The target is a YlxR domain-containing protein from Campylobacterota, or possibly one domain of it, and the binder is an antibody Fv.

Target sequence: MCIICRSRHPQKSLIRLKQNGKEVIAFNGMGRSFYLCRNCVNDKKKLKGLAKRFKQDLEQLARLLGTLA

Starting design: VH: EVQLQQSGPELVKPGASVKISCKASGYFFDISPINWVKQSPEKSLEWIGEMDSMFGVPTYNQNFKAKATLTVDQSSSTAYMQLKSLTSEDSAVYYCARTPDNPDNWDDFDFDVWGTGTTVTVSS VL: DIQMTQSPASLSASVGATVTITCRTSENIDDDLAWYQQRQGKSPQLLVYAASKLEDGVPSRFSGSGSGTQYSLKINSLQSEDVARYYCQHSDKYIDTFGGGTQLEIK

Structure prediction before any mutation:
Amino acid sequence: MCIICRSRHPQKSLIRLKQNGKEVIAFNGMGRSFYLCRNCVNDKKKLKGLAKRFKQDLEQLARLLGTLA
Amino acid sequence: EVQLQQSGPELVKPGASVKISCKASGYFFDISPINWVKQSPEKSLEWIGEMDSMFGVPTYNQNFKAKATLTVDQSSSTAYMQLKSLTSEDSAVYYCARTPDNPDNWDDFDFDVWGTGTTVTVSS
Amino acid sequence: DIQMTQSPASLSASVGATVTITCRTSENIDDDLAWYQQRQGKSPQLLVYAASKLEDGVPSRFSGSGSGTQYSLKINSLQSEDVARYYCQHSDKYIDTFGGGTQLEIK
């Protein structure tokens, strides 16, 4: 389930992430993870809100999500 | 209905500790951080800190870092604040509050739902 | 740290009047400002967010305005139930700051 829109999607179509301390990173196979759908990742308002919520630099978060696409 | 139900009033002696609970219901707990706010008898509001409900990672106001400890139990949708080494200066009403969980308001980190409040009275 | 200066500290007005509460900030906050109402013995409630957006369920006699370093909450056609304490708030990714509050009374 995408944590932004709370819509159910095939897991393969979701971007899988985790938090490592105060940093959001790609899921590395261990620990608690969360999922984003591609529609929400491409919505700039929602991405800005997510970056602010996770206390991440917006450009850094966008670069991370672009490499996982 | 979205609710933040806090534990009841506390009357404690100086030097003691207290743990306040904030039970969330009616929304997806993991995506909305829980904030804690102190309201003094003089009615001033001070932000104590924020708990990331998803990962259990707190952020503190520097002025409260030695006083408060924030924790969360995601399985019960409950946030906690422990206050230690209590003095009369800690006598206040303590609120929990969430940031909005509406995707259209994710860039606005105001507090749309506040808890019921917990009165802490420190007396000898 | 951003300084929040709220004025006046107290305010008395008649039912039907229009009142304005002001919040000034030490630096530009790009409309990232909220207003709260706290009635006696109750928890605060959100009135306005993003400087000018009215929270759902809040009467339209409340409005927020301003930009940069100066923001206002306006209450038109003041009602007796508007007796409360009002706070402005700014939030960034690291810290939340409240104004000192304004006590509104009906005379």

The site spans a helical stretch (K45, K46, K48, G49, L50, K52, R53, F54), strand residues Q19 and F34, and loop residues M1, I3, I4, C5, R6, R32 and K55. Target residues carry no prefix, while H: and L: mark the antibody's heavy and light chains, each numbered sequentially. All structures and effects on binding are computed, and none has been tested experimentally.

Each round edits the incumbent, the best design so far. The starting design has no reliable modelled pose.

## Round 1

Q: Is H:F55L + L:K93S predicted to make this a better binder?

A: No, a worse one, so the starting design stays. The edits shrink a CDR-H2 side chain and remove a CDR-L3 charge, but neither design docks convincingly, so contacts cannot explain the result.

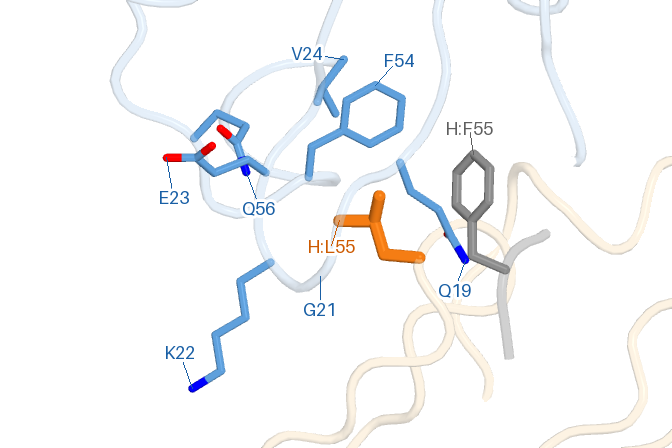
H:F55L near target Q19, V24 and F54, with the old side chain gray, the new one orange and target residues blue. Each close-up shows one of several predicted models, with close polar atoms joined by dashes; the text goes by what most predictions agree on, which may be fewer bonds.

## Round 2

Q: Is the H:N105R + H:W106Y + L:K93D variant expected to bind worse?

A: No, better, and it becomes the incumbent. A credible pose appears. In CDR-H3, H:Y106 lies against I4, G49 and R53 and hydrogen-bonds to R6 and the I3 backbone. The backbones of H:R105 and H:Y106 both bond to R53. L:D93 rests against K52, and an acid plausibly suits this basic surface better than lysine. The three edits share the credit.

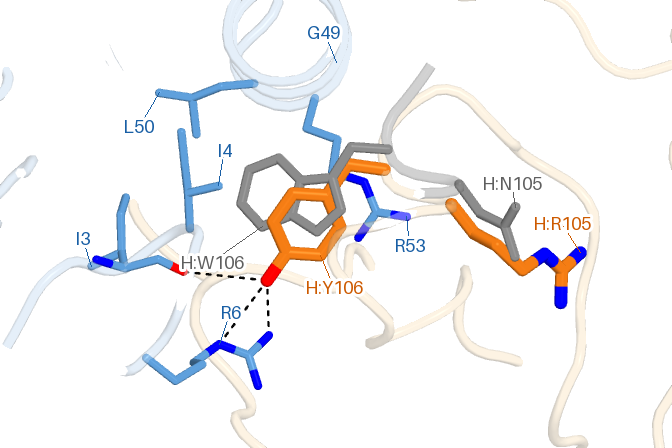
H:W106Y and H:N105R with target I3, I4, R6, G49, L50 and R53.

## Round 3

Q: Does H:P33Q raise, lower or preserve predicted binding?

A: It raises it, and the edit is kept. This CDR-H1 position only grazes R53 before and after. Elsewhere, H:I31 gains contact with R6, H:D107 with K45 and H:F109 with G49, while other contacts go, including the H:D30 salt bridge to R32. Removing the rigid proline may let the loops settle differently.

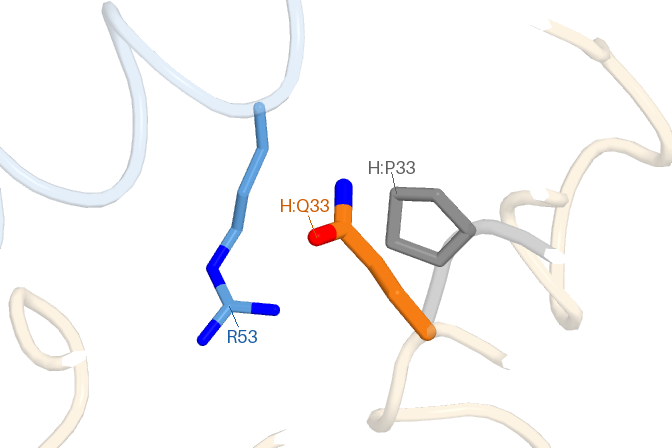
H:P33Q beside target R53.

## Round 4

Q: Is H:I31R + H:F109T a good or bad idea for predicted binding?

A: A bad idea; binding drops, and the incumbent stays. H:R31 keeps the contact with R6 and adds a backbone bond to R53, but puts two positive charges close together. In CDR-H3, H:T109 merely brushes K52, where phenylalanine covered G49, K52 and R53. Repulsion, lost packing or both could be responsible.

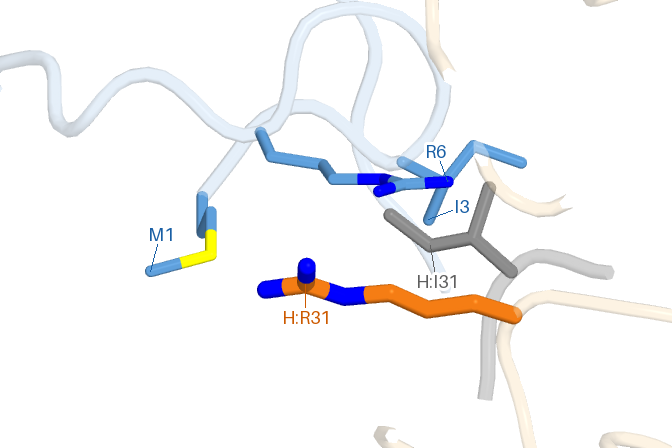
H:I31R with target M1, I3 and R6.

## Round 5

Q: Is the binder expected to bind better with H:F55I?

A: Yes, better, and the edit carries forward. Phenylalanine lay against F34 and F54, whereas isoleucine only skims Q19 and R32. However, H:F28 now meets M1, H:I31 meets I3 and H:Q33 meets R53, although H:Y106 loses some contact with R53. The smaller residue may let CDR-H1 sit closer. Round 1's leucine came with another edit and no reliable pose, so it is not a clean comparison.

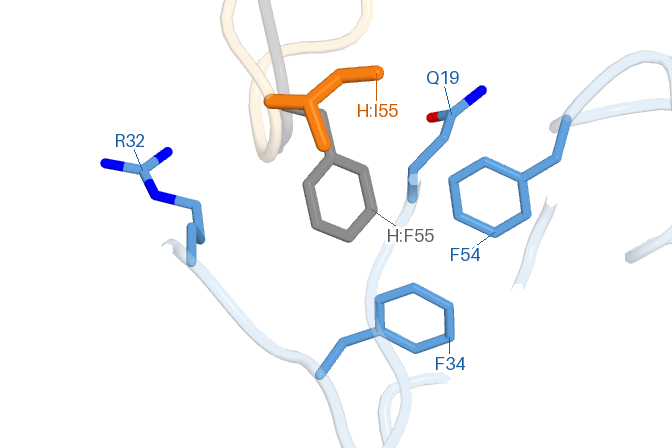
H:F55I with target Q19, R32, F34 and F54.

## Round 6

Q: Does H:S32T + H:F109M + L:D32M compromise predicted binding relative to the incumbent?

A: Yes, it does, so the edits are dropped. H:T32 grazes R53 as serine did. H:M109 keeps K52 and R53 but loses G49, and L:M32 in CDR-L1 gives up a salt bridge to K52. The bonds around R53 also reshuffle, and no single cause can be isolated.

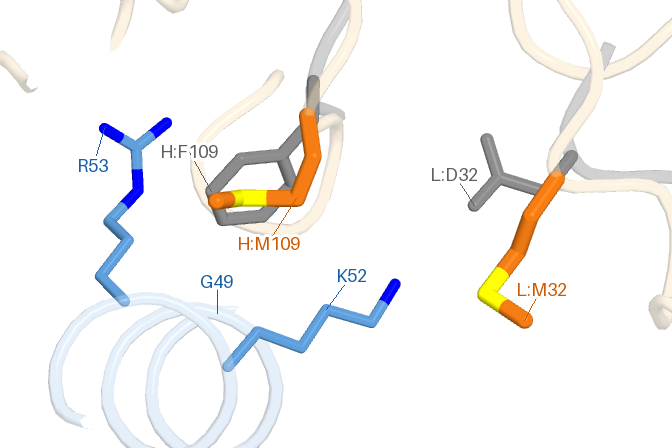
H:F109M and L:D32M with target G49, K52 and R53.

## Round 7

Q: Does L:D32Y make this a better binder in the model?

A: No, it is about the same, and the incumbent stays. Tyrosine trades the K52 salt bridge for packing and a hydrogen bond with K48. L:D92 forms its own salt bridge to K52, which may compensate. The aspartate at L:32 therefore looks replaceable.

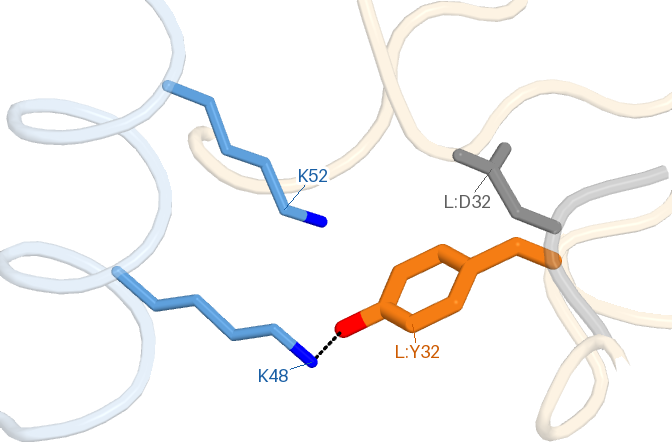
L:D32Y with target K48 and K52.

## Round 8

Q: Is the H:Y106F variant predicted to bind worse?

A: Yes, worse, so tyrosine stays. Phenylalanine still covers I4, G49 and L50, adds packing with K46 and R53, and bonds to R53 through its backbone. It cannot make tyrosine's side-chain hydrogen bond to R53, however. This single edit suggests that the hydroxyl is useful where a hydrophobic patch borders charged residues.

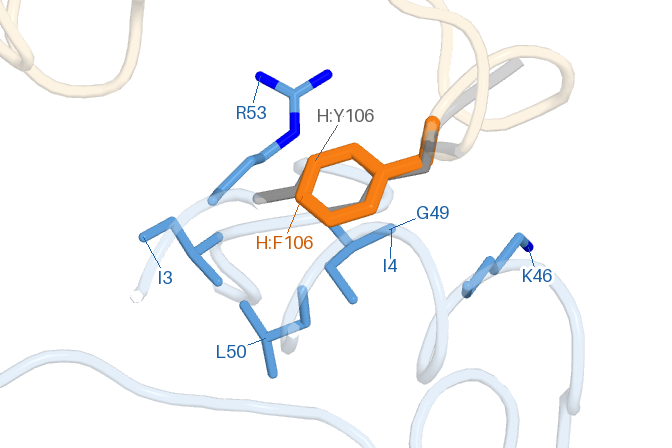
H:Y106F with target I4, K46, G49, L50 and R53.

## Round 9

Q: Does H:D101Y raise, lower or preserve modelled binding?

A: It lowers it sharply and is discarded. This CDR-H3 aspartate holds R6 through a salt bridge and a backbone hydrogen bond. With bulky, neutral tyrosine, no dependable pose remains, which suggests that the charge pair anchors the loop.

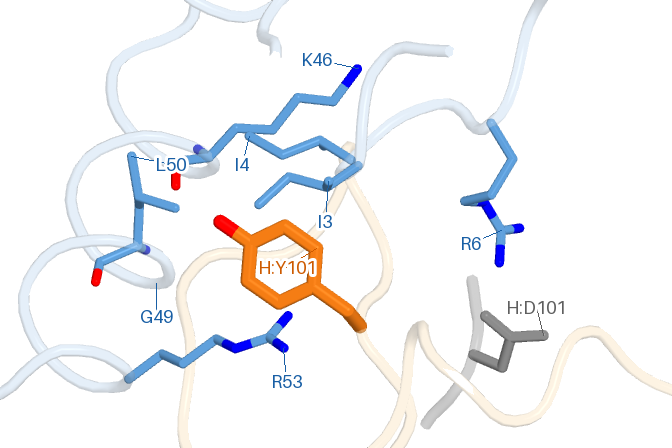
H:D101Y, laid onto the earlier design's pose, with target I3, I4, R6 and R53.

## Round 10

Q: What about H:M54L + H:P100Q: a good or bad idea?

A: A good idea; predicted affinity rises, and both edits are kept. In CDR-H2, leucine retains methionine's hydrophobic contacts with I3, F34 and F54 but loses a backbone bond to R32. H:100 in CDR-H3 has no consistent target contact as either residue. The contacts do not explain the gain.

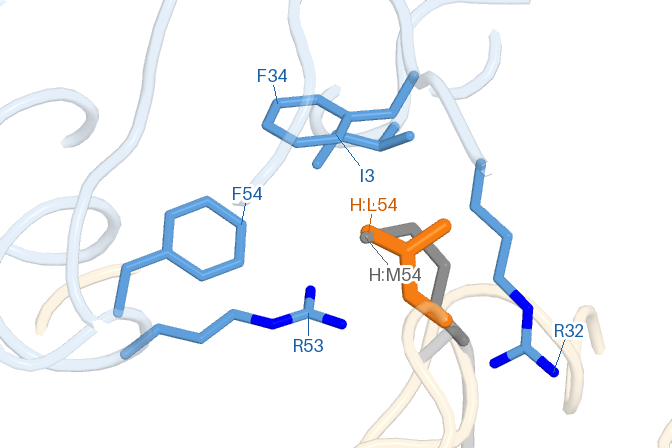
H:M54L with target I3, R32, F34 and F54.

## Round 11

Q: Does the modelled binder bind better with H:R105M + L:Y94F?

A: No, far worse, and the incumbent stands. H:R105 only brushed K45, and methionine makes no lasting contact. In CDR-L3, L:F94 lies against K55 just as tyrosine did. These small changes hardly account for the drop, though the effect may be indirect: H:D107 loses K45, H:F109 loses R53 and L:S91 loses its backbone bond to K52.

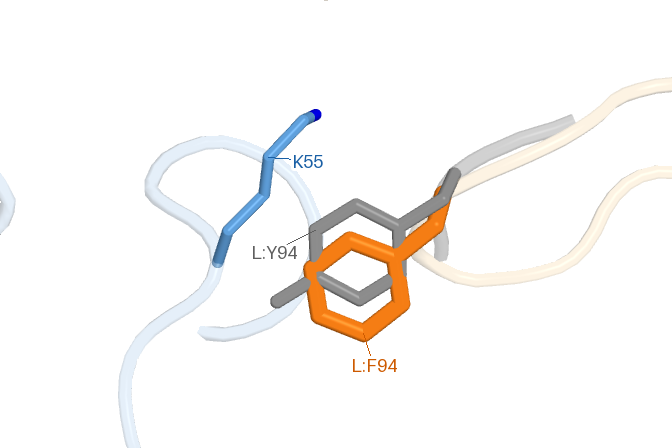
L:Y94F beside target K55.

## Round 12

Q: Is H:P103L + H:Y106W expected to compromise binding?

A: Yes, severely, so neither edit is kept. In CDR-H3, H:L103 retains I4 and C5 but loses R6. Tryptophan covers tyrosine's patch and reaches R53, but bonds to it only through the backbone. H:D52 also loses its salt bridge to R53. The proline may shape the loop, and the larger ring may fit less well, but the two effects cannot be separated.

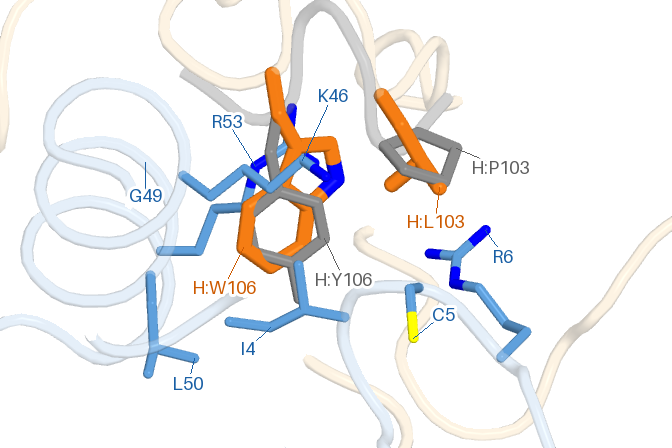
H:Y106W and H:P103L with target I4, C5, R6, L50 and R53.

## Round 13

Q: Is H:F28L + H:Y106F predicted to make a better binder?

A: No, a worse one, and the incumbent remains. In CDR-H1, leucine keeps phenylalanine's contacts with M1 and R6. H:F106 keeps its packing but lacks the hydrogen bond to R53, and H:P103 slips off R6. This agrees with round 8 and leaves the effect of H:F28L unresolved.

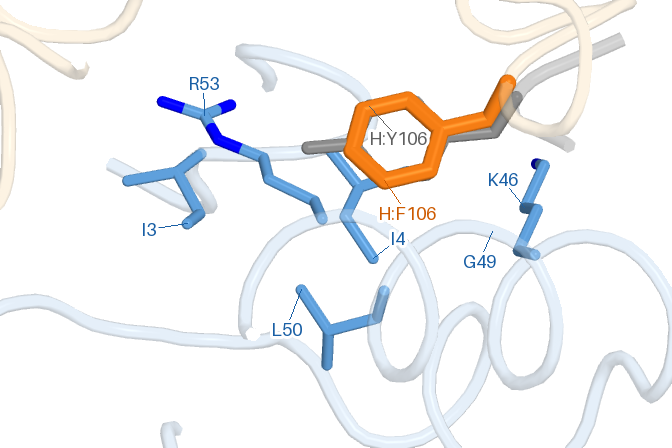
H:Y106F with target I4, K46, G49, L50 and R53.

## Round 14

Q: Is the H:I55T + H:Y106F + H:D107E variant expected to bind worse?

A: Yes, worse, so it is set aside. H:T55 adds a hydrogen bond to its contact with Q19, but neighbouring H:L54 loses F54. In CDR-H3, H:E107 keeps K45 and loses K48, while H:F106 again forfeits the R53 bond. H:Y106F is unfavorable alone, so the other edits need not be harmful.

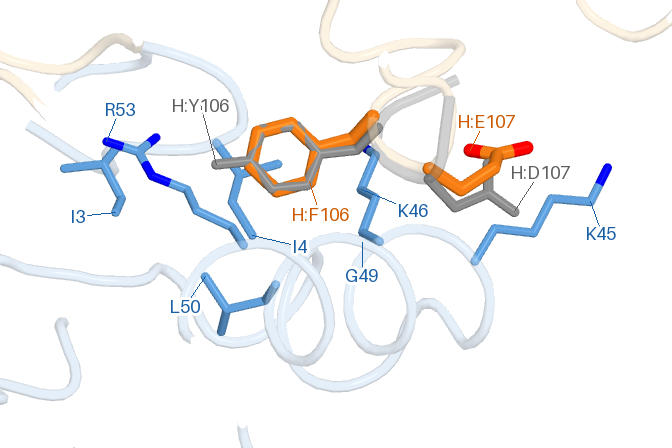
H:Y106F and H:D107E with target I4, K45, K46, L50 and R53.

## Round 15

Q: Does H:D52H + H:S53I raise, lower or preserve predicted binding?

A: It raises it, and both CDR-H2 edits are kept. Histidine gives up aspartate's salt bridge to R53, instead bonding to the R53 backbone and resting against F54. H:53 has no stable contact before or after, though it could contribute indirectly. R53 gains bonds from H:Q33 and the backbones of H:Q100 and H:Y106, while losing those from the H:I31 backbone and the H:Y106 side chain. The new network may outweigh those losses, and any benefit of tyrosine apparently does not depend on that one bond.

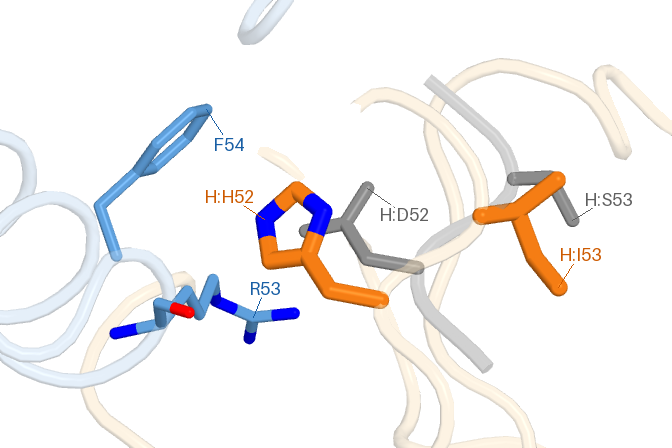
H:D52H and H:S53I with target R53 and F54.

## Round 16

Q: Is L:D96T a good or bad idea for modelled binding?

A: Neither, really; binding holds steady, and the incumbent stays. This CDR-L3 position makes no regular target contact with either side chain. L:D93 gains contact with K52 as L:S91 and L:D92 lose their backbone bonds to it, suggesting some tolerance at this edge.

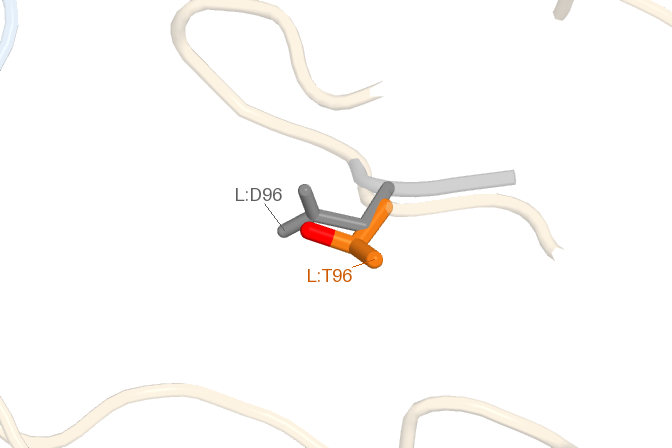
L:D96T, with no target residue close enough to be drawn.

## Round 17

Q: Is the binder predicted to bind better with H:Y106T + H:D108G?

A: No, far worse, and both edits are rejected. H:Y106 spanned I4, K46, G49, L50 and R53, and its backbone, like that of H:D108, bonded to R53. The variant has no trustworthy pose. Threonine is probably too small to cover that patch, and glycine may loosen CDR-H3.

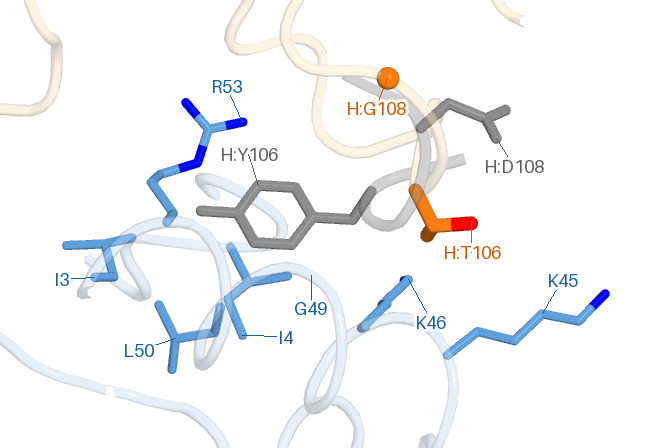
H:Y106T and H:D108G with target I4, K46, G49, L50 and R53.

## What the target wants

The best design is the round 15 incumbent, which has a confidently modelled interface and is predicted to bind far better than the start. It carries H:P33Q + H:D52H + H:S53I + H:M54L + H:F55I + H:P100Q + H:N105R + H:W106Y + L:K93D.

Final design: VH: EVQLQQSGPELVKPGASVKISCKASGYFFDISQINWVKQSPEKSLEWIGEMHILIGVPTYNQNFKAKATLTVDQSSSTAYMQLKSLTSEDSAVYYCARTQDNPDRYDDFDFDVWGTGTTVTVSS VL: DIQMTQSPASLSASVGATVTITCRTSENIDDDLAWYQQRQGKSPQLLVYAASKLEDGVPSRFSGSGSGTQYSLKINSLQSEDVARYYCQHSDDYIDTFGGGTQLEIK

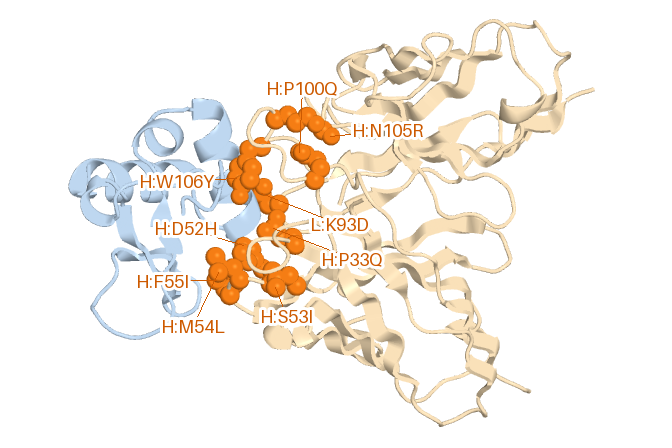
The final complex, with the target pale blue, the binder pale orange and side chains that differ from the start as orange spheres.

The predictions favor a CDR-H3 with an acid at H:101 for R6, tyrosine at H:106 over I4, G49 and L50, and phenylalanine at H:109 across G49, K52 and R53. R53 is the hub, receiving hydrogen bonds from H:Q33, H:H52 and the CDR-H3 backbone.

Around this core, the models favor hydrophobic side chains: H:F28 and H:I31 against the target's N-terminal loop, H:P103 on I4 and C5, H:L54 on F34 and F54, and isoleucine rather than phenylalanine at H:55. H:E50 pairs with K55, and the CDR-L3 backbone holds K52 and K55. Acids suit this basic site, but not every salt bridge appears necessary.

The clearest changes to avoid are replacing H:D101 with a bulky neutral residue and removing the H:Y106 hydroxyl. Placing a positive charge beside R6, shrinking H:F109, and replacing H:P103, H:R105, H:D108 or L:Y94 also warrant caution, although these were disfavored only in combination with other edits.